# Mutating a minibinder against a GatB/YqeY domain-containing protein

The target is a bacterial GatB/YqeY domain-containing protein, possibly a single domain of it. Its site is mostly helical and mixes hydrophobic side chains with charges of both signs.

Target sequence: MFDQIQNDMKTALKNGEKIKANTLRLLISKLKNKAIEVGSSLDEKQILQVIQKTAKQHKESIRMYKDGNREDLVKQEQAELDIVEEYLPSMMSEEEVNTVVESIIQETGATTMADFGKVMPQVMKKGAGKIDGSIAQSILKSKLS

Starting binder, 88 residues: SGAEARRLARQYKEVMAEINEVFSKYPNLAEEFGEVVGEAAGKIEELFKEIGGMKVPLDIKIALHRIQKNVDLLYALLSELRDEAAAQ

Predicted complex (target, then binder):
Amino acid sequence: MFDQIQNDMKTALKNGEKIKANTLRLLISKLKNKAIEVGSSLDEKQILQVIQKTAKQHKESIRMYKDGNREDLVKQEQAELDIVEEYLPSMMSEEEVNTVVESIIQETGATTMADFGKVMPQVMKKGAGKIDGSIAQSILKSKLS
Amino acid sequence: SGAEARRLARQYKEVMAEINEVFSKYPNLAEEFGEVVGEAAGKIEELFKEIGGMKVPLDIKIALHRIQKNVDLLYALLSELRDEAAAQ
């Protein structure tokens, strides 16, 4: 995935697609910084996490620009968000997340909220970046209460 | 806030020093990236002239956010130049 993003940036630059090229430059920079922080090449899960965080940051910027009546900046930030979201997989449904949560509960033997901190990371890891954390948290809390 | 302005001032100075060093070694890259670098540097300079211990109204928050984004883009461009130099 990282090589694909790099090739897409180079293609966008060659084609004169300035917004796309610069959006992907920033994403590549964030990925390189993350690799330095963890001390190794990133796996696909780690790459998706950086992309998801980047998309969230774009959404927060859009809300701030709307609050400031800056439609010009909203339009530009939305175009960047659209580019970043092209690399994100479709998210699991609530029913699919419920199945994963039940699987991890069985594997770990979790029974109470004391186990939440042990189970929640395993649920998110099993989801491979396709699980909404708030949905998983709500489901897990309801099952361990 | 004044702390945010000082942090951005340090980042700006660091970025500009690194860019000047790279552009002195690779002037062809300066022509390719100069528009983006010049825009970011200009916005940072305007902000430094206008702020200093300020409370942060929404328009200043937006300006600081855009400055941080431009600083991040300058660092990304510098990383590209360093990677190209290392590949030679």
């Amino acid at each position: 995935m990282f090589d694909q993003i790099q090739n897409d940036m180079k293609t966008a630059l060659k084609n004169g697609e300035k917004i796309k090229a610069n959006t992907l430059r920033l994403l590549i920079s964030k990925l390189k910084n993350k690799a330095i922080e963890v001390g190794s090449s990133l796996d696909e899960k780690q790459i998706l996490q950086v992309i998801q965080k980047t998309a969230k940051q774009h959404k927060e910027s859009i809300r701030m620009y709307k609050d400031g009546n800056r439609e010009d900046l909203v339009k530009q930030e939305q175009a960047e968000l659209d580019i970043v979201e092209e690399y994100l997989p479709s998210m699991m449904s609530e029913e699919e997340v419920n199945t994963v949560v039940e699987s991890i509960i069985q594997e770990t033997g979790a029974t109470t909220m004391a186990d939440f901190g042990k189970v929640m990371p395993q649920v998110m890891k099993k989801g491979a970046g396709k699980i909404d954390g708030s949905i998983a948290q709500s489901i897990l809390k309801s099952k361990l209460s | 806030s004044g702390a945010e302005a000082r942090r951005l001032a340090r980042q700006y100075k660091e970025v500009m020093a690194e860019i000047n060093e790279v552009f002195s070694k690779y002037p062809n890259l300066a022509e390719e990236f100069g528009e983006v670098v010049g825009e970011a540097a200009g916005k940072i300079e305007e902000l430094f002239k206008e702020i200093g211990g300020m409370k942060v109204p929404l328009d200043i928050k937006i300006a600081l956010h855009r400055i941080q984004k431009n600083v991040d883009l300058l660092y990304a461009l510098l990383s590209e130049l360093r990677d190209e130099a290392a590949a030679q």

All structures and binding changes here are computational predictions, not measurements. Each trial mutates the working design, the best so far, and is compared with it.

## Trial 1: p.Leu58Glu, p.Asp72His, p.Leu77Pro

In the binder's third helix, Leu58 rests against target Asp67 and Gly68, Asp72 grazes target Leu26, and Leu77 meets target Arg25. The modelled interface deteriorates sharply, leaving no reliable pose. Proline probably disrupts the helix, though the other mutations may contribute.

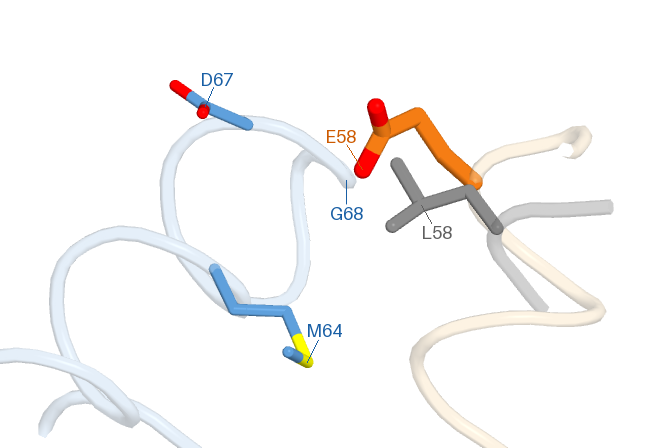
The p.Leu58Glu site, old side chain gray and new orange, with target Met64, Asp67 and Gly68 in blue. These views use one predicted model apiece and draw its polar contacts as dashes; only those that persist from model to model count as bonds in the text.

## Trial 2: p.Arg7Glu, p.Tyr12Ala, p.Tyr75Gln

Binder Arg7 and Tyr12, in the first helix, and Tyr75, in the third, have no lasting target contact. Predicted binding is stronger, and this becomes the working design. The replacements make no steady contact either, so contacts do not explain the gain.

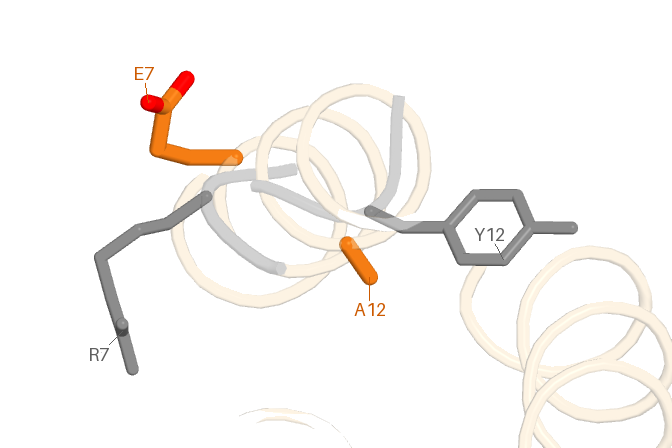
Mutations p.Arg7Glu and p.Tyr12Ala, with the old binder overlaid on the new pose and no target residue nearby.

## Trial 3: p.His65Phe, p.Ser79Tyr, p.Asp83Val

Binder His65 hydrogen-bonds to target Ser61 and lies against Met64 and Tyr65. Binder Ser79 brushes target Lys32, with which Asp83 forms a salt bridge. Predicted binding is weaker. Phe65 keeps only Met64, Tyr79 leans on Lys32, and Val83 disengages. Losing the hydrogen bond and salt bridge plausibly outweighs any new packing.

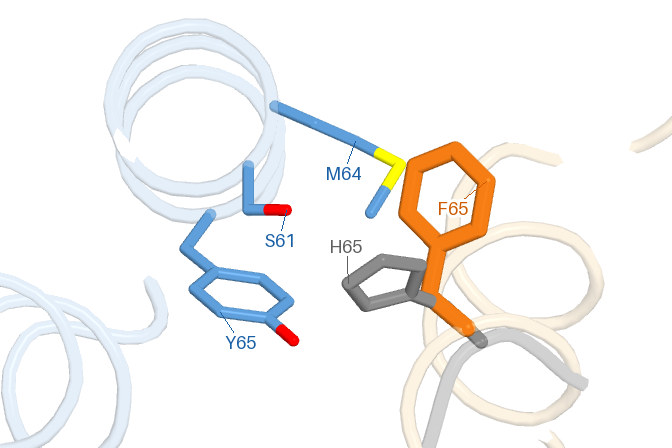
Mutation p.His65Phe with target Ser61, Met64 and Tyr65.

## Trial 4: p.Ile62Ser, p.Ala76Asn

Binder Ile62 covers target Met64 and Tyr65, while Ala76 touches target Arg25. The modelled interface deteriorates. Ser62 retains only Tyr65, which binder His65 now loses. Reduced hydrophobic cover may be the cost, even though Asn76 adds target Ser29 and salt bridges form to target Lys18.

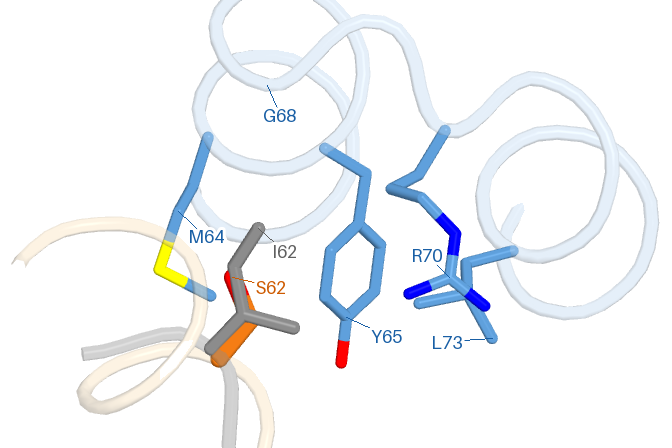
Mutation p.Ile62Ser beside target Met64 and Tyr65.

## Trial 5: p.Lys69Glu, p.Ala76Leu, p.Leu77Lys

Binder Lys69 pairs with target Glu77 and Glu80 and touches Leu26; binder Ala76 and Leu77 meet target Arg25. Predicted binding is far weaker, and no dependable pose emerges. Repulsion is a likely cause, since Glu69 would face acids and Lys77 an arginine, but Leu76 may also matter.

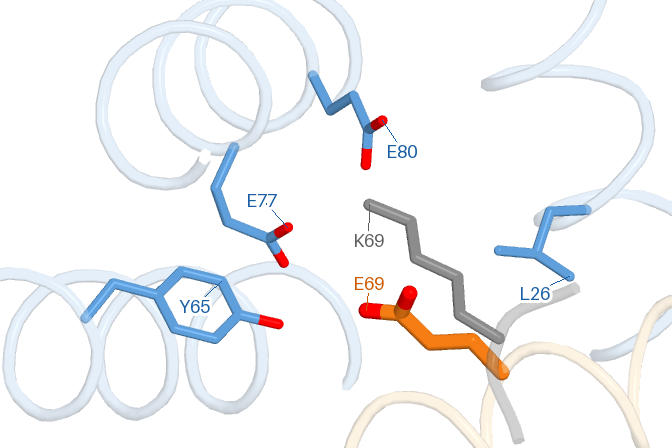
Mutation p.Lys69Glu with target Leu26, Glu77 and Glu80.

## Trial 6: p.His65Arg, p.Leu77Tyr

Binder His65 engages target Ser61, Met64 and Tyr65, and Leu77 lies along target Arg25. Predicted binding is about the same, so the working design stays. Arg65 preserves the Ser61 hydrogen bond and Met64 contact, and Tyr77 still meets Arg25, which apparently suffices.

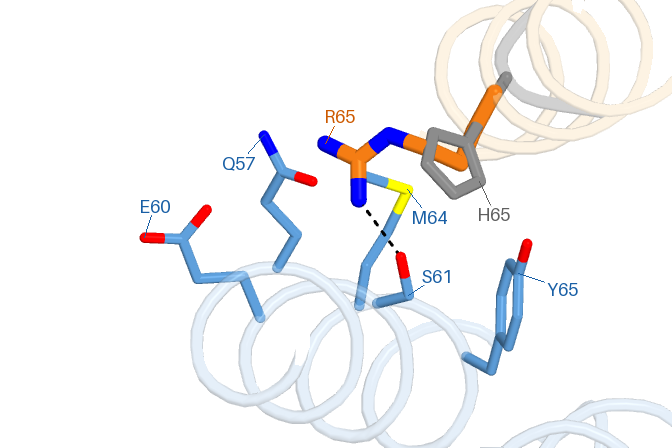
Mutation p.His65Arg near target Ser61, Met64 and Tyr65.

## Trial 7: p.Glu32Asp, p.Leu73Trp, p.Glu80Asp

Binder Glu32, in the second helix, skims target Lys18. Binder Leu73 sits against target Asn22 and Leu26, and binder Glu80 pairs with target Arg25. The modelled interface deteriorates. Asp32 makes no steady contact and Asp80 keeps the salt bridge. Trp73 hydrogen-bonds to Asn22 but loses Leu26, as does binder Lys69, suggesting a poorer hydrophobic fit.

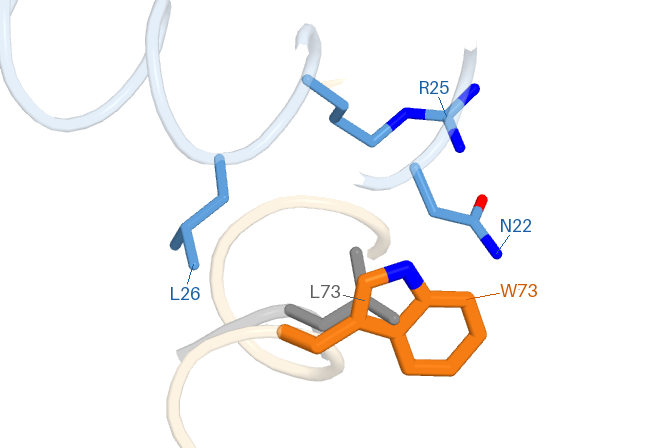
Mutation p.Leu73Trp with target Asn22, Arg25 and Leu26.

## Trial 8: p.Glu50Lys, p.Lys69Arg, p.Asp83Glu

Binder Glu50 lies off the interface, Lys69 bridges target Glu77 and Glu80, and Asp83 pairs with target Lys32. The modelled interface holds level, and nothing is carried forward. Arg69 gives up a contact with target Leu26, but it and Glu83 keep the salt bridges, so charge seems to matter more than exact shape.

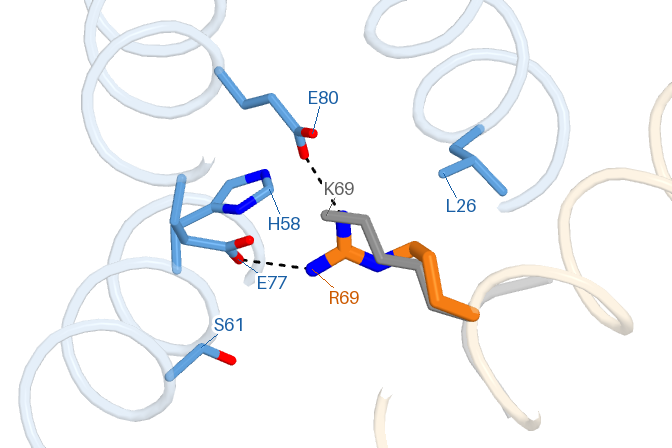
Mutation p.Lys69Arg with target Leu26, Glu77 and Glu80.

## Trial 9: p.His65Trp, p.Leu73Glu

Binder His65 contacts target Ser61, Met64 and Tyr65, and binder Leu73 contacts target Asn22 and Leu26. Predicted binding is much weaker, and the binder cannot be placed reliably. Tryptophan may crowd its site, while glutamate would put a charge against hydrophobic Leu26; their effects cannot be separated.

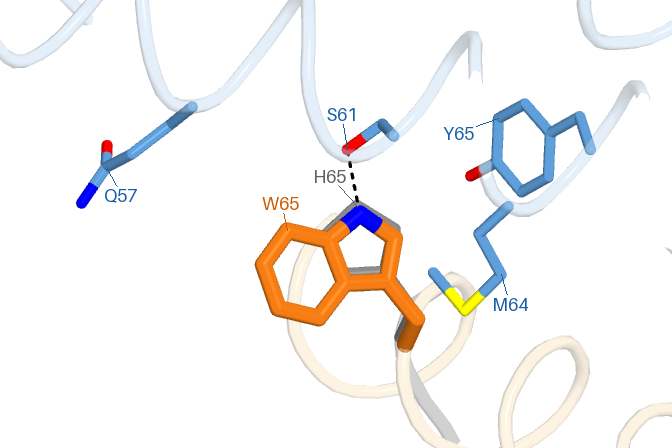
Mutation p.His65Trp beside target Ser61, Met64 and Tyr65.

## Trial 10: p.Leu58Arg, p.Leu77Tyr, p.Glu80Met

Binder Leu58 touches target Asp67 and Gly68, while binder Leu77 and Glu80 share target Arg25. The result is weaker predicted binding. Arg58 adds a hydrogen bond to the Asp67 backbone, Tyr77 stays on Arg25, and Met80 touches target Met9 and Arg25. Since Tyr77 is tolerated in trial 6, the lost Arg25 salt bridge is a likelier cause, though Arg58 is not excluded.

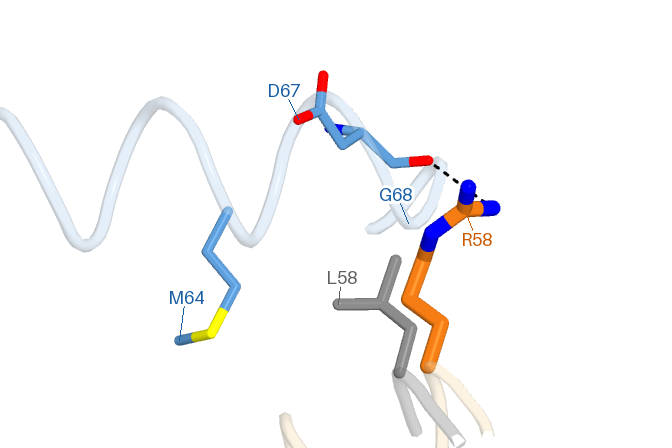
Mutation p.Leu58Arg with target Met64, Asp67 and Gly68.

## Trial 11: p.Arg66Lys, p.Lys69Arg

Binder Arg66 rests on target Leu73, close to the like charge of target Arg70. Binder Lys69 meets target Leu26, Glu77 and Glu80. The modelled interface deteriorates. Both replacements keep these contacts except Leu26. Arg69 is tolerated in trial 8, which points to Lys66 or the combination, but the contacts offer no clear reason.

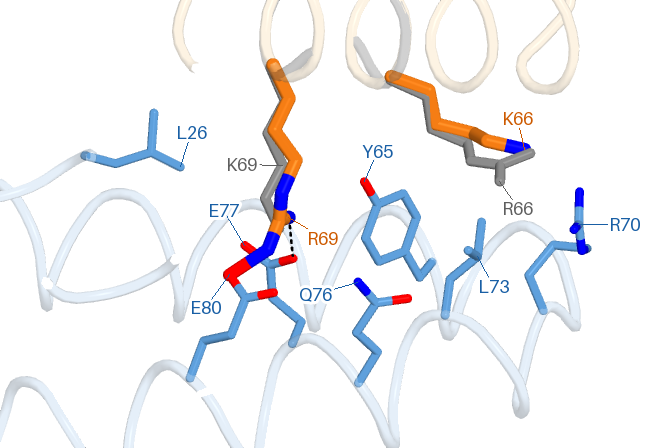
Mutations p.Arg66Lys and p.Lys69Arg with target Arg70, Leu73, Glu77 and Glu80.

## Trial 12: p.Asn20Arg, p.Asn28Asp, p.Met54Leu

Binder Asn20 (first helix), Asn28 (second helix) and Met54 (a loop) lack stable target contacts. Predicted binding is essentially unchanged, and the mutations are not kept. The new residues also stay off the interface, which probably explains this.

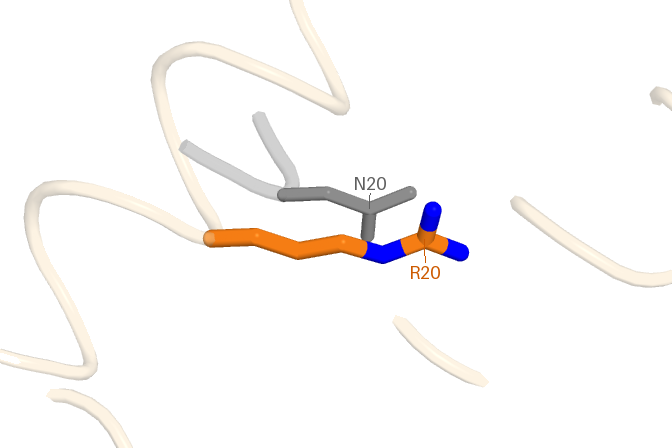
Mutation p.Asn20Arg, with no target residue close enough to show.

## Trial 13: p.Val56Ser, p.Arg66Val

Binder Val56 sits in a loop without steady target contact, while Arg66 touches target Leu73 near target Arg70. The modelled interface improves greatly, and both mutations enter the working design. Ser56 remains unengaged, Val66 keeps the Leu73 contact, and binder Glu35 and Glu39 gain salt bridges to target Lys18. Relief of repulsion from Arg70 is plausible, but neither mutation is tested alone.

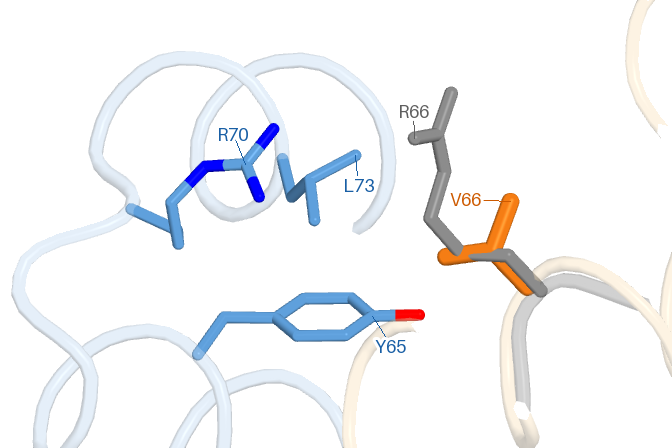
Mutation p.Arg66Val with target Tyr65, Arg70 and Leu73.

## Trial 14: p.Val66Arg, p.Gln68Arg, p.Leu77Ile

Binder Val66 meets target Leu73, Gln68 has no regular partner, and Leu77 meets target Arg25. Predicted binding hardly moves, and the working design stands. Arg66 again approaches target Arg70, Arg68 stays free, Ile77 only grazes Arg25, and binder Ser79 hydrogen-bonds to target Lys32. Either something compensates, or repulsion at position 66 does not fully explain trial 13.

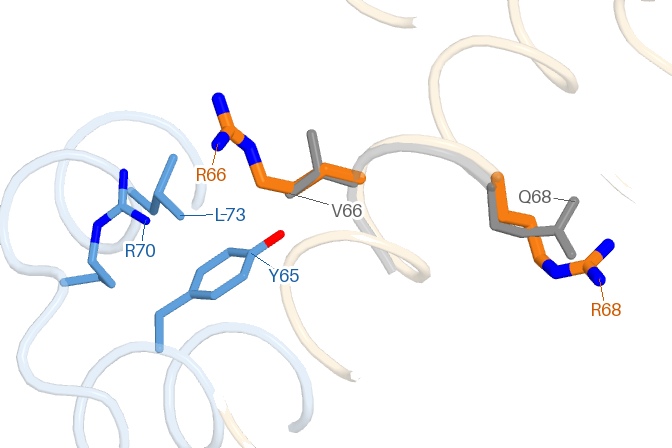
Mutations p.Val66Arg and p.Gln68Arg with target Tyr65, Arg70 and Leu73.

## Trial 15: p.Glu35Tyr, p.Ala76Leu

Binder Glu35 pairs with target Lys18, and Ala76 lightly touches target Arg25 and Ser29. The modelled interface deteriorates severely. Tyr35 lies against Lys18 and Leu76 against target Leu26 and Ser29, but the salt bridges from binder positions 35, 39 and 83 disappear. Tyrosine removes a charge, and leucine may shift how the helix sits.

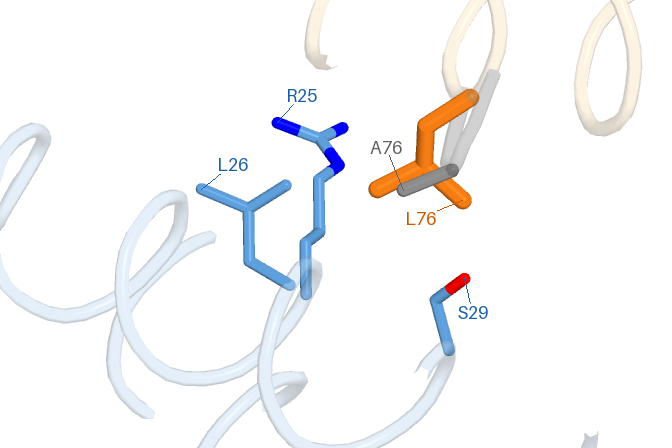
Mutation p.Ala76Leu beside target Arg25, Leu26 and Ser29.

## Trial 16: p.Ile62Met, p.Ala76Glu

Binder Ile62 covers target Met64 and Tyr65, and Ala76 skims target Arg25 and Ser29. Predicted binding stays comparable, and neither mutation is kept. Met62 extends to target Gly68 and Arg70, while Glu76 settles against Arg25 and Ser29 and pairs with target Lys32. Losses may offset this, including binder Asp83's salt bridge and binder Leu73's contact with target Leu26.

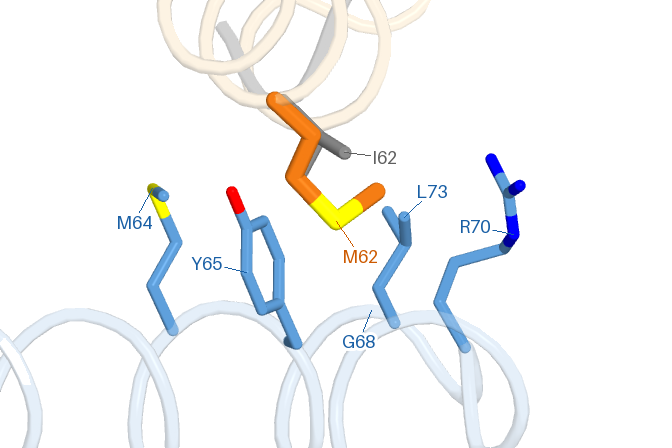
Mutation p.Ile62Met with target Met64, Tyr65, Gly68 and Arg70.

## Trial 17: p.Ala17Glu, p.Val66Arg, p.Val71Ile

Binder Ala17 and Val71 have no persistent target contact; Val66 touches target Leu73. The modelled interface fares about equally, leaving the working design in place. Glu17 and Ile71 find no partner, Arg66 returns beside target Arg70, and binder Ser79 again bonds to target Lys32. This adds doubt that valine alone accounts for trial 13.

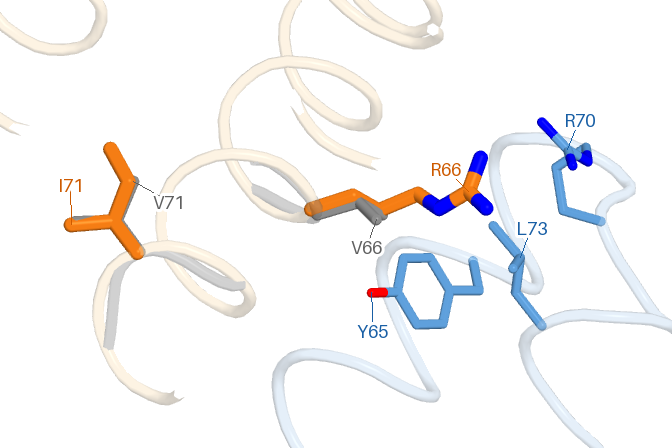
Mutations p.Val66Arg and p.Val71Ile with target Tyr65, Arg70 and Leu73.

## Trial 18: p.Leu58Ile, p.Ser79His, p.Glu80Arg

Binder Leu58 meets target Asp67 and Gly68, Ser79 brushes target Lys32, and binder Glu80 pairs with target Arg25. Far weaker predicted binding follows. Ile58 keeps only Gly68, His79 disengages, Arg80 just reaches target Met9, and binder Val66 loses target Leu73. Reversing the charge opposite Arg25 is the likeliest cause, though it is not isolated.

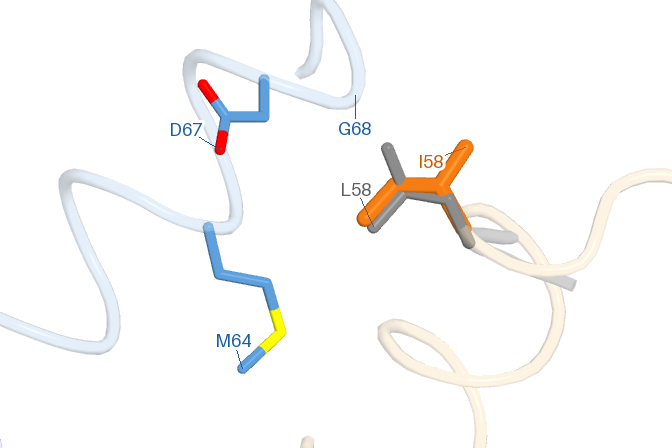
Mutation p.Leu58Ile near target Met64, Asp67 and Gly68.

## Trial 19: p.Leu58Met, p.Lys69Arg

Binder Leu58 lies on target Asp67 and Gly68, and Lys69 bridges target Glu77 and Glu80. There is no clear change in predicted binding, so the working design remains. Met58 keeps only Gly68, suggesting the Asp67 contact is dispensable, and Arg69 preserves the salt bridges.

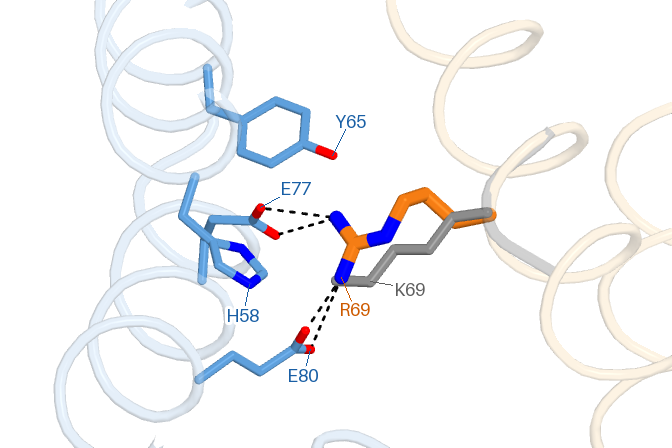
Mutation p.Lys69Arg with target Tyr65, Glu77 and Glu80.

## The final design and what the target wants

The best design comes from trial 13 and carries p.Arg7Glu, p.Tyr12Ala, p.Val56Ser, p.Arg66Val and p.Tyr75Gln. Its interface is modelled with confidence, and its predicted binding is far stronger than the starting binder's.

Final sequence: SGAEARELARQAKEVMAEINEVFSKYPNLAEEFGEVVGEAAGKIEELFKEIGGMKSPLDIKIALHVIQKNVDLLQALLSELRDEAAAQ

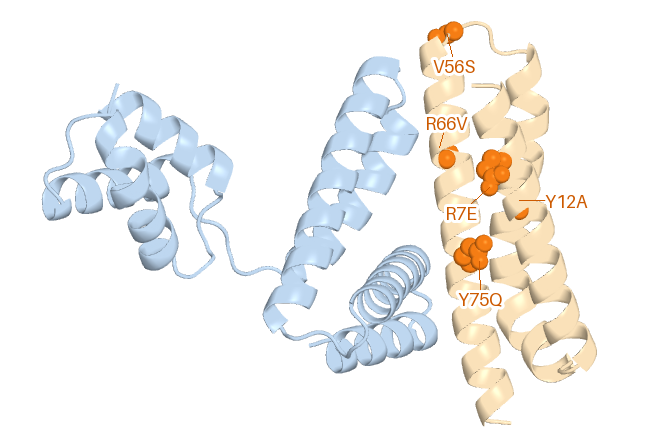
The final complex, target pale blue and binder pale orange, with side chains that differ from the start as orange spheres.

The predictions favor an interface carried by the binder's third helix, with charges that complement the target's. Binder position 69 suits lysine, or usually arginine, opposite target Glu77 and Glu80. Acids at binder positions 80 and 83 pair with target Arg25 and Lys32, and the second helix adds Glu35 and Glu39 against target Lys18.

For packing, they favor binder Leu58 at target Gly68, isoleucine or methionine at 62 over target Met64 and Tyr65, binder Leu73 at target Asn22 and Leu26, and a hydrophobic or aromatic residue at 77 along target Arg25. Binder position 65 suits histidine or arginine, which hydrogen-bond to target Ser61. Valine at 66 covers target Leu73 without repelling Arg70, although arginine is tolerated in variants carrying Ser56.

The predictions argue against charge reversal at binder positions 69 and 80, loss of the paired acids, proline in the contact helix, serine at 62, large aromatics at 65 or 73, glutamate at 73, and leucine at 76. Because every trial combines mutations, these preferences remain inferences.